Antibody mutations against a Listeria LysM domain-containing protein

Target, a LysM domain-containing protein from Listeria (possibly one domain of it): MAEKAKKKEDEQVVAATEIKHIAKAGEKLSKIATDNNVTIGHLIALNELSTMVLEEGQVVYIQK

Starting binder, an antibody Fv: VH: QVQLVQSGAEVKKPGSSVKVSCKASGGTFTDYTYHWVRQAPGQGLEWIGLIFPIYGLTSYNQKFKGRATITADKSTSTAYMELSSLRSEDTAVYYCARKDLYSRTSFDYWGQGTLVTVSS VL: QIQLTQSPSSLSASVGDRVTITCSASSSVGNIYWYQQKPGKAPKAWIYNASNLASGVPSRFSGSGSGTDYTLTISSLQPEDFATYYCQQSRDNPSTFGGGTKVEIK

Folding the sequences together gives this model.
Amino acid sequence: MAEKAKKKEDEQVVAATEIKHIAKAGEKLSKIATDNNVTIGHLIALNELSTMVLEEGQVVYIQK
Amino acid sequence: QVQLVQSGAEVKKPGSSVKVSCKASGGTFTDYTYHWVRQAPGQGLEWIGLIFPIYGLTSYNQKFKGRATITADKSTSTAYMELSSLRSEDTAVYYCARKDLYSRTSFDYWGQGTLVTVSS
Amino acid sequence: QIQLTQSPSSLSASVGDRVTITCSASSSVGNIYWYQQKPGKAPKAWIYNASNLASGVPSRFSGSGSGTDYTLTISSLQPEDFATYYCQQSRDNPSTFGGGTKVEIK
């Protein structure tokens, strides 16, 4: 009983609050910011970026 | 010509702090990120963190979070790194280096290095 | 954090030899950067984006690789190539360096 209820709670919590974007070839950080209604500074800070240039397939978190 | 000139060598006691400066000339200061990298005697390179002077944003290697503070002064084109609660294993040459904000490239220019010696 | 393993840690070779240094990442990285460091000096940018020579680097140097496995090759070793070579990744925080490969001339 307790184990089944706890497992159901854990499954409901598994839905993460993270929102992420997979950068496409040549995609600008500014476009990602605009499309997701966040600032470029937010994306830099959240993702600890060292440059404005993204690589194809790079994970860019919108929210963590 | 691009040049990064660092402050001079320092000898420190355990538990104290050190602040190293890195004055940039040549180019526009805010077009770069400034990184701090250290090298213990006979050892490899270890990245400490960076600053985006244009945004005032910093990012740190978690190993140094809480002890390292990276700042920049745009009016003097100078980056700083302060390391607190010094230990003997912090003895190293500390380098500043820059990276172009708008391209994917290496650290293209490095300062001459600042030897920080921590001894009792 | 992404670990970079360089091999060999040191080597000794004759002038004119072909030298290959490897850098292996613990997970896929987008690009690898190479630096040359001579004793008592700051590192110098040498190869960026895995295969592009930095300004002033002699054409006997080349870089290649993708994913987790990268190489730096010197086609004909010269006396001025005595140095330690480091690879670096900057995709993930913290940026990390390989342990270095010391190249000595016999």

The site centres on a target loop that includes Glu48, Leu49, Ser50, Thr51, Met52, Val53 and Glu55. It is flanked by helix residues Ile40, Gly41, Ile44 and Ala45, and by a strand carrying Gln58.

Antibody residues are marked HC (heavy chain) or LC (light chain), and unmarked residues are the target's. Numbering is sequential along each chain. All structures and outcomes here are computed, with each effect judged from a modelled interface and none measured.

Trial 1. What does HC T33Q, in CDR-H1, do to the starting design?

Prediction: It ranks worse. HC Thr33 hydrogen-bonds to the backbone of target Ser50. The longer glutamine may not fit that spacing, but the variant cannot be placed reliably, so its contacts are unknown. Threonine stays.

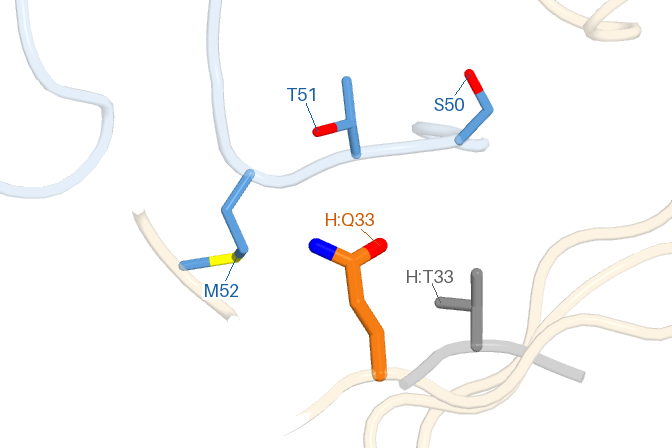
HC T33Q near target Ser50, Thr51 and Met52, with the old side chain gray, the new one orange and target residues blue. Each close-up shows one of several predicted models, with close polar atoms joined by dashes; the text counts only contacts that most of the models share.

Trial 2. How does HC S103L, in CDR-H3, fare?

Prediction: Predicted affinity is about the same. Serine only grazes target Thr51 and Val53, and leucine only grazes Val53, so the extra hydrophobic surface probably goes unused. The starting design remains the best so far.

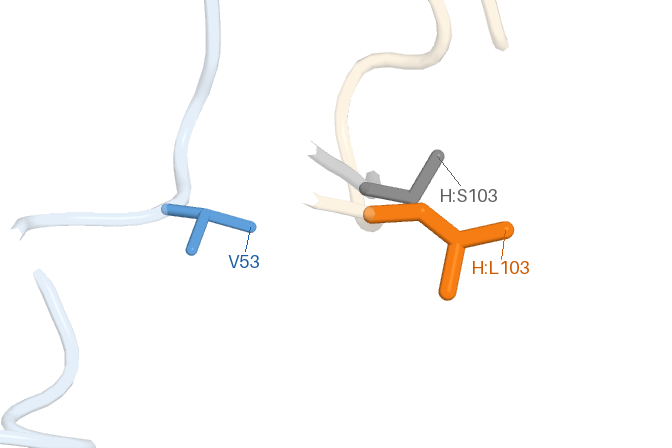
HC S103L beside target Val53.

Trial 3. What is the effect of HC R104L, one position along?

Prediction: The predicted effect is positive. Arginine lies against target Val53 and Glu55 and hydrogen-bonds to the Leu54 backbone. Leucine gives up that bond but keeps both packing contacts, suggesting that a compact nonpolar side chain suits the surface around Val53. The mutation is carried forward.

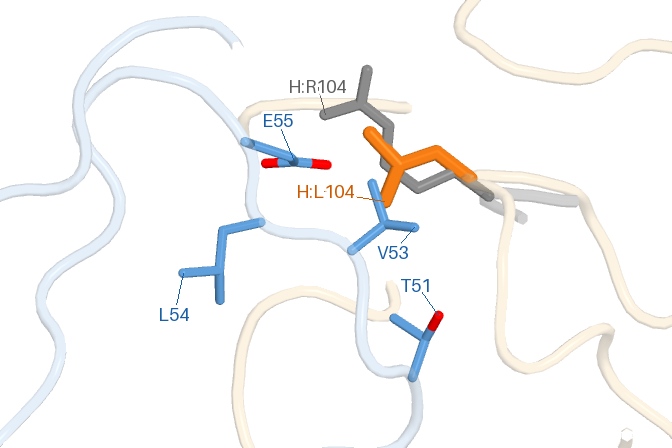
HC R104L with target Val53, Leu54 and Glu55.

Trial 4. How does LC R91N, in CDR-L3, compare with the best design so far?

Prediction: It underperforms in silico and is dropped. Arginine forms a salt bridge with target Glu55 and rests against both Glu55 and Gln58. Asparagine makes no lasting target contact, probably because it lacks the reach and the positive charge.

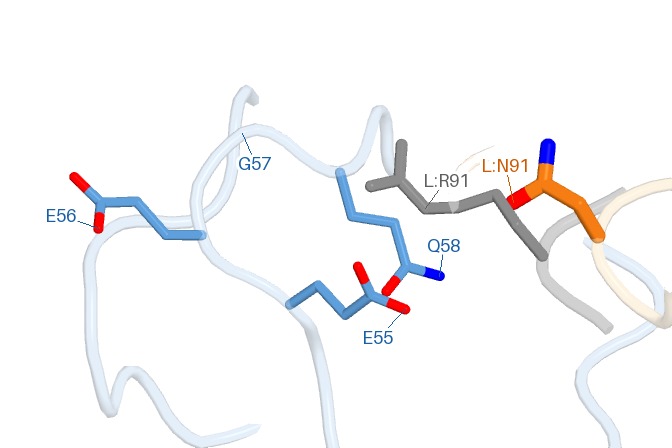
LC R91N with target Glu55 through Gln58.

Trial 5. What follows from HC F52D, in CDR-H2?

Prediction: The variant is far less likely to bind, by the model. Phenylalanine sits against target Ile44, Leu49 and Ser50, whereas aspartate yields no dependable model of the complex. Burying a charge beside this largely nonpolar patch is a plausible cost. The mutation is discarded.

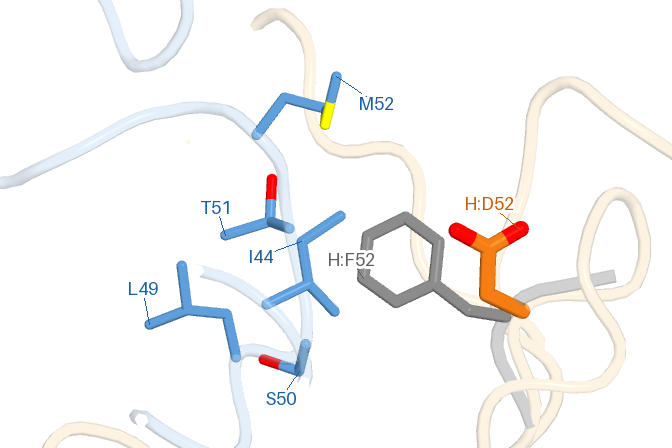
HC F52D laid onto the earlier design's pose, near target Ile44, Leu49 and Ser50.

Trial 6. What happens when HC K99E reverses a charge in CDR-H3?

Prediction: Predicted affinity is much lower, and the mutation is not kept. Lysine hydrogen-bonds to target Ser50 and touches Thr51. Glutamate's side chain cannot act as a donor, which may explain the drop, although this variant's placement is too uncertain to tell.

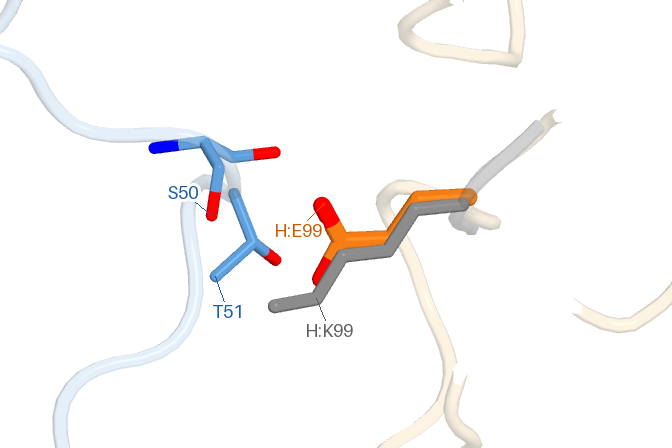
HC K99E overlaid on the earlier design's pose, beside target Ser50 and Thr51.

Trial 7. Where does HC L104E rank?

Prediction: It ranks worse than the best design so far. Leucine contacts target Val53 and Glu55. Glutamate still meets Val53 but brings its negative charge close to Glu55, so repulsion is the likely cause. A hydrogen bond gained between LC Asn93 and target Glu48 does not compensate, and leucine stays.

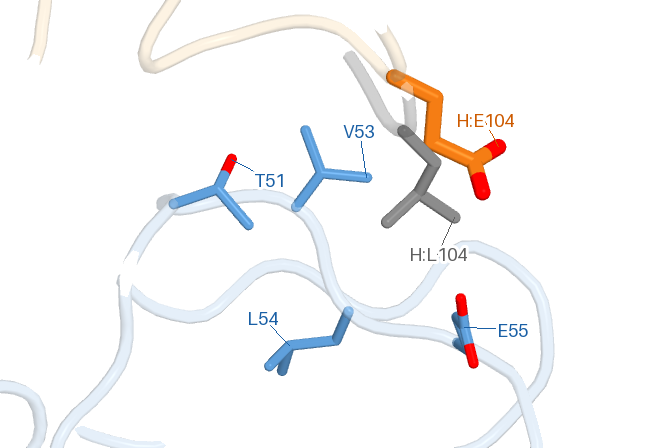
HC L104E near target Val53, Leu54 and Glu55.

Trial 8. What comes of swapping isomers in CDR-H2 with HC L57I?

Prediction: Predicted affinity is higher. Both side chains lie against Gly41 and Ile44 on the target helix, so the contacts do not explain the gain. Isoleucine branches nearer the backbone and may fit more snugly. This becomes the best design so far.

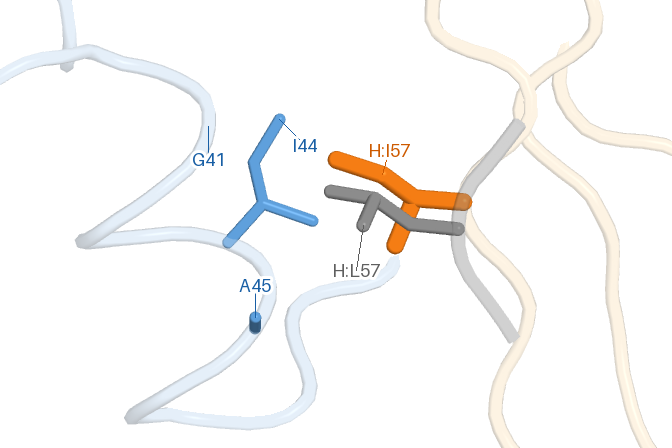
HC L57I with target Gly41, Ile44 and Ala45.

Trial 9. How does the design respond to HC L104D?

Prediction: The predicted effect is negative. Leucine here touches target Val53, Leu54 and Glu55. Aspartate loses that packing and puts a like charge near Glu55, while HC Lys99 loses its hydrogen bond to Ser50. Repulsion and lost contact probably both contribute, and leucine is retained.

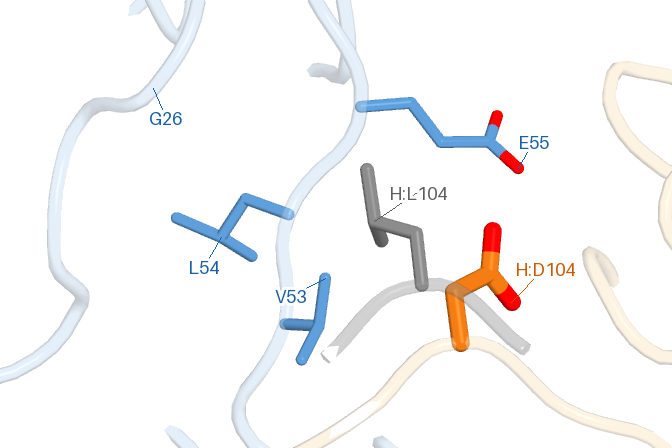
HC L104D beside target Val53, Leu54 and Glu55.

Trial 10. What does exchanging one basic residue for another, HC K99R, do?

Prediction: It outperforms the best design so far in silico and is adopted. Like lysine, arginine hydrogen-bonds to target Ser50 and contacts Thr51. Elsewhere, HC Ile57 now reaches Ala45 and HC Ser59 meets Glu48. The broader guanidinium group may preserve the donor role while letting CDR-H2 settle closer.

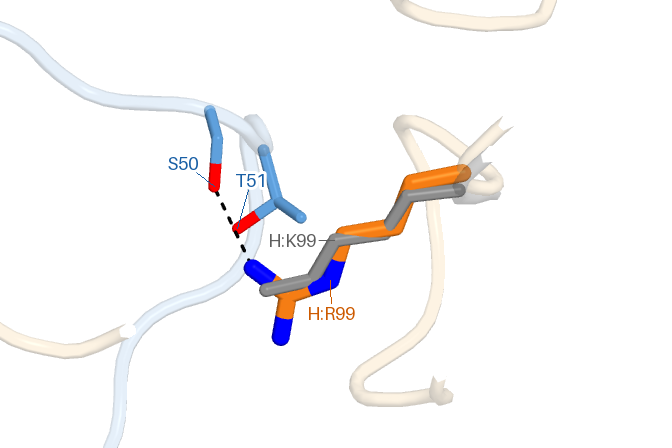
HC K99R with target Ser50 and Thr51.

Trial 11. How does HC I57Y affect the design?

Prediction: Binding is less likely, by the model. Isoleucine covers target Gly41, Ile44 and Ala45. Tyrosine trades Gly41 for Glu48, and HC Ser59 loses its own Glu48 contact. The ring may be too bulky for the helix surface at Gly41, and isoleucine stays.

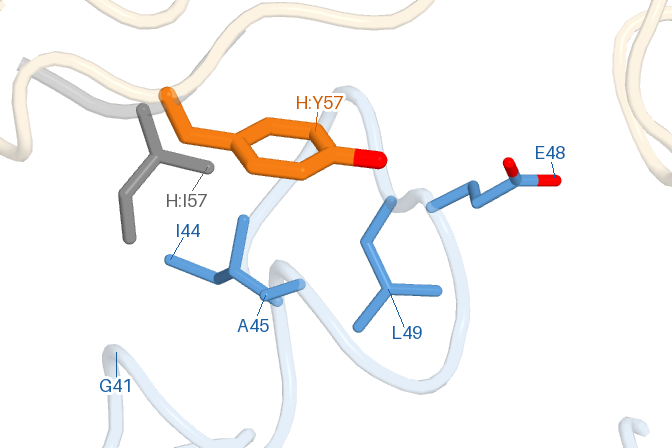
HC I57Y near target Gly41, Ile44, Ala45 and Glu48.

Trial 12. What is the result of LC R91Y?

Prediction: Predicted affinity is lower, so arginine remains. Tyrosine keeps the contact with target Gln58 but loses the Glu55 salt bridge. Elsewhere, HC Asp100 and HC Leu101 gain backbone hydrogen bonds to Thr51, and target Met52 exchanges contact with HC Tyr102 for HC Phe52. Together with LC R91N, this suggests that the charge pair matters.

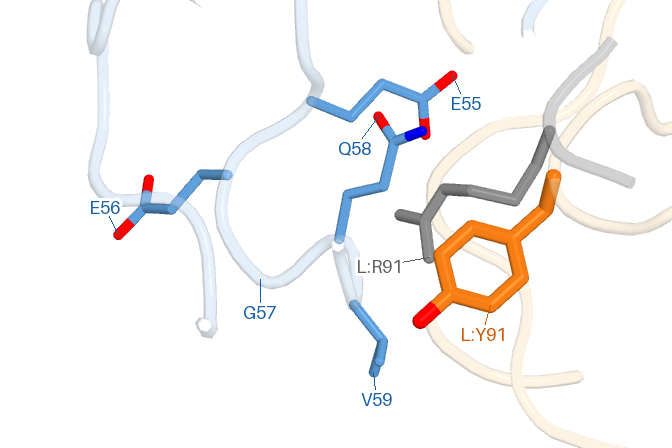
LC R91Y with target Glu55 through Val59.

Trial 13. What happens when HC Y55F removes a hydroxyl from CDR-H2?

Prediction: The predicted effect is roughly neutral. Tyrosine leans on target Ile40 and Ile44. Phenylalanine keeps only Ile44, while HC Phe52 picks up target Met52. The hydroxyl seems to add little, and the best design so far is unchanged.

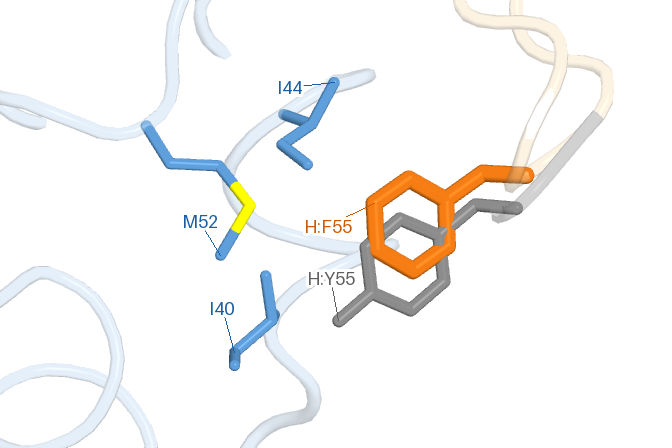
HC Y55F beside target Ile40, Ile44 and Met52.

Trial 14. How does HC Y55W fare at the same position?

Prediction: It ranks worse and is set aside. Tryptophan retains target Ile44 but contacts Met52 in place of Ile40, and HC Leu101 gains packing with Thr51. Phenylalanine also lost Ile40, without a penalty, so the larger ring's fit is a likelier cause than that loss.

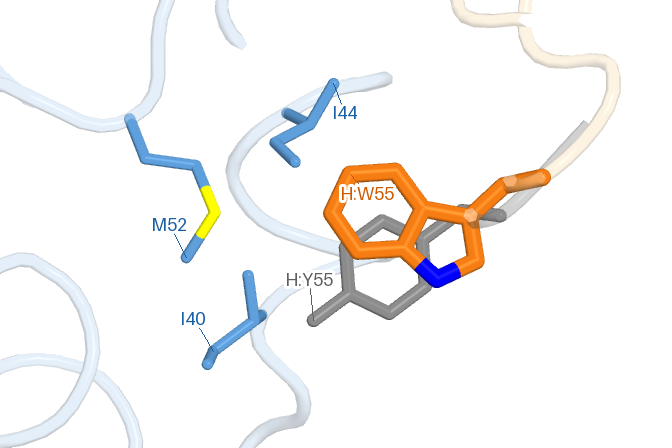
HC Y55W with target Ile40, Ile44 and Met52.

Trial 15. What does HC L101D, in CDR-H3, change?

Prediction: The predicted effect is strongly negative. Leucine lies against target Met52, and their backbones share a hydrogen bond. Aspartate still touches Met52 and hydrogen-bonds to its backbone and to Thr51, but the antibody shifts. New contacts arise from HC Trp47, HC Phe52 and HC Ser59, while HC Thr33 loses Ser50 and HC Phe52 loses Leu49. Satisfying the carboxylate may pull the interface out of register. Leucine is kept.

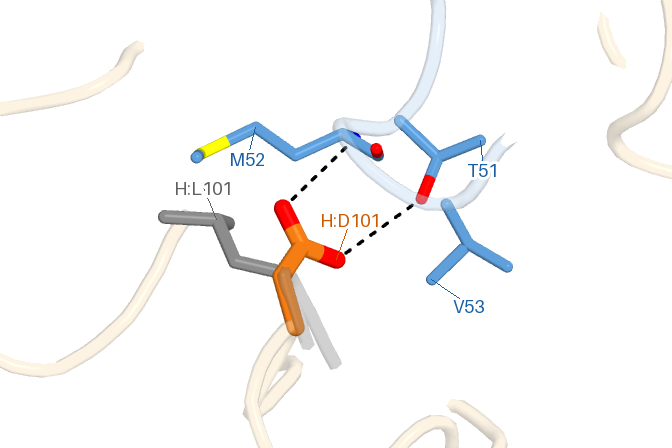
HC L101D near target Thr51, Met52 and Val53.

Trial 16. How does HC F52M compare with the best design so far?

Prediction: It underperforms in silico and is not adopted. Methionine keeps phenylalanine's contacts with target Ile44 and Ser50 but not Leu49, and HC Leu101 gains one with Thr51. Although methionine is nonpolar, its flexible chain may be more costly to hold in place.

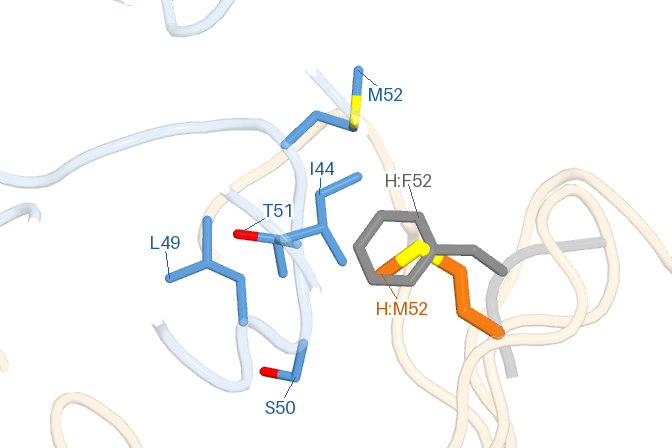
HC F52M with target Ile44, Leu49 and Ser50.

Trial 17. How does HC F52V compare?

Prediction: It is more likely to bind, by the model, and is carried forward. Where phenylalanine rests on target Ile44, Leu49 and Ser50, valine only brushes the first two. However, HC Tyr55 gains Gly41, and the backbones of HC Asp100 and HC Leu101 hydrogen-bond to Thr51. A small, rigid side chain may give its neighbours room to settle.

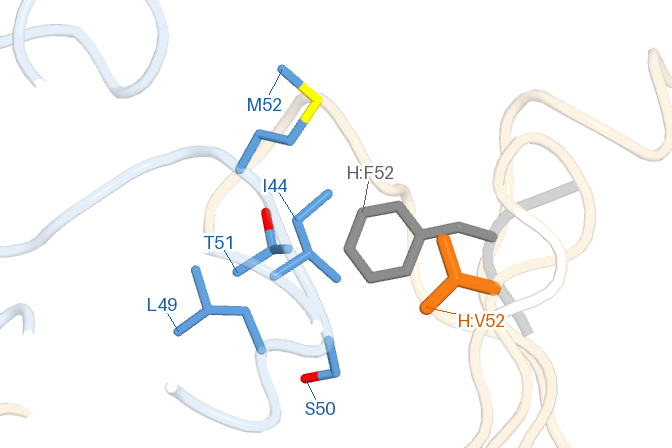
HC F52V beside target Ile44, Leu49 and Ser50.

Trial 18. What does HC L101D do with HC Val52 in place?

Prediction: It ranks far worse again and is dropped. Leucine contacts target Thr51 and Met52 and hydrogen-bonds to both through its backbone. Aspartate also bonds to both and touches Met52 and Val53, but the antibody moves. Despite gains at HC Trp47, HC Val52 and HC Ser59, HC Thr33 loses Ser50 and HC Tyr55 loses Gly41. The repeat suggests that the disruption comes from the aspartate itself.

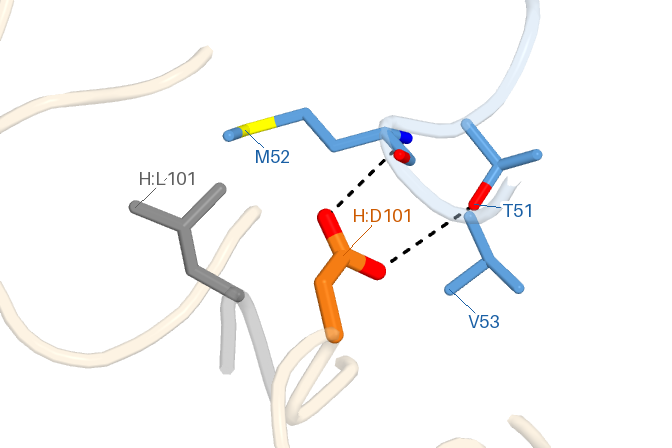
HC L101D, with the old binder laid onto the new pose, near target Thr51, Met52 and Val53.

The best design overall comes from trial 17 and combines HC F52V, L57I, K99R and R104L. In silico, it ranks far better than the start.

Its sequence: VH: QVQLVQSGAEVKKPGSSVKVSCKASGGTFTDYTYHWVRQAPGQGLEWIGLIVPIYGITSYNQKFKGRATITADKSTSTAYMELSSLRSEDTAVYYCARRDLYSLTSFDYWGQGTLVTVSS VL: QIQLTQSPSSLSASVGDRVTITCSASSSVGNIYWYQQKPGKAPKAWIYNASNLASGVPSRFSGSGSGTDYTLTISSLQPEDFATYYCQQSRDNPSTFGGGTKVEIK

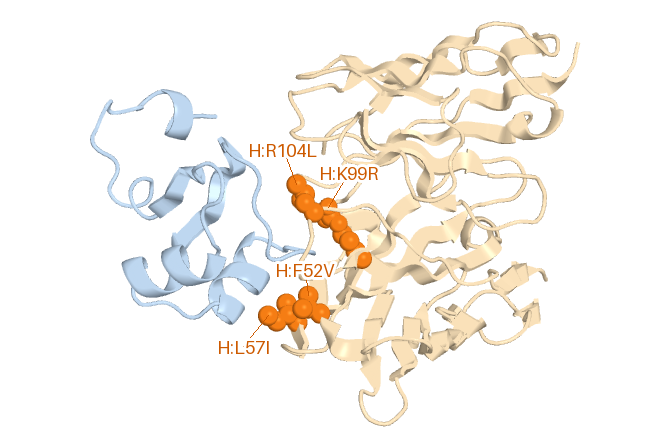
The whole final complex, with the target pale blue, the binder pale orange and side chains that differ from the start as orange spheres.

The predictions favor a binder that holds the target loop from Ser50 to Met52 with hydrogen bonds and surrounds them with nonpolar packing. At the centre, they prefer a short hydroxyl side chain, HC Thr33, and a long positive donor, HC Arg99, both directed at Ser50. HC Leu101 adds backbone hydrogen bonds and hydrophobic contact with Met52. Farther along, nonpolar HC Leu104 suits Val53, and LC Arg91 supplies the positive partner for Glu55.

Toward the target helix, shape appears to count for more than bulk. The model favors compact, beta-branched side chains in HC Val52 and HC Ile57, and a single aromatic ring, tyrosine or phenylalanine, at HC position 55.

Above all, the predictions argue against acidic residues at HC positions 52, 99 and 101, and less strongly at 104. They also disfavor losing the charge of LC Arg91, and placing glutamine at HC 33, methionine at HC 52, tryptophan at HC 55 or tyrosine at HC 57.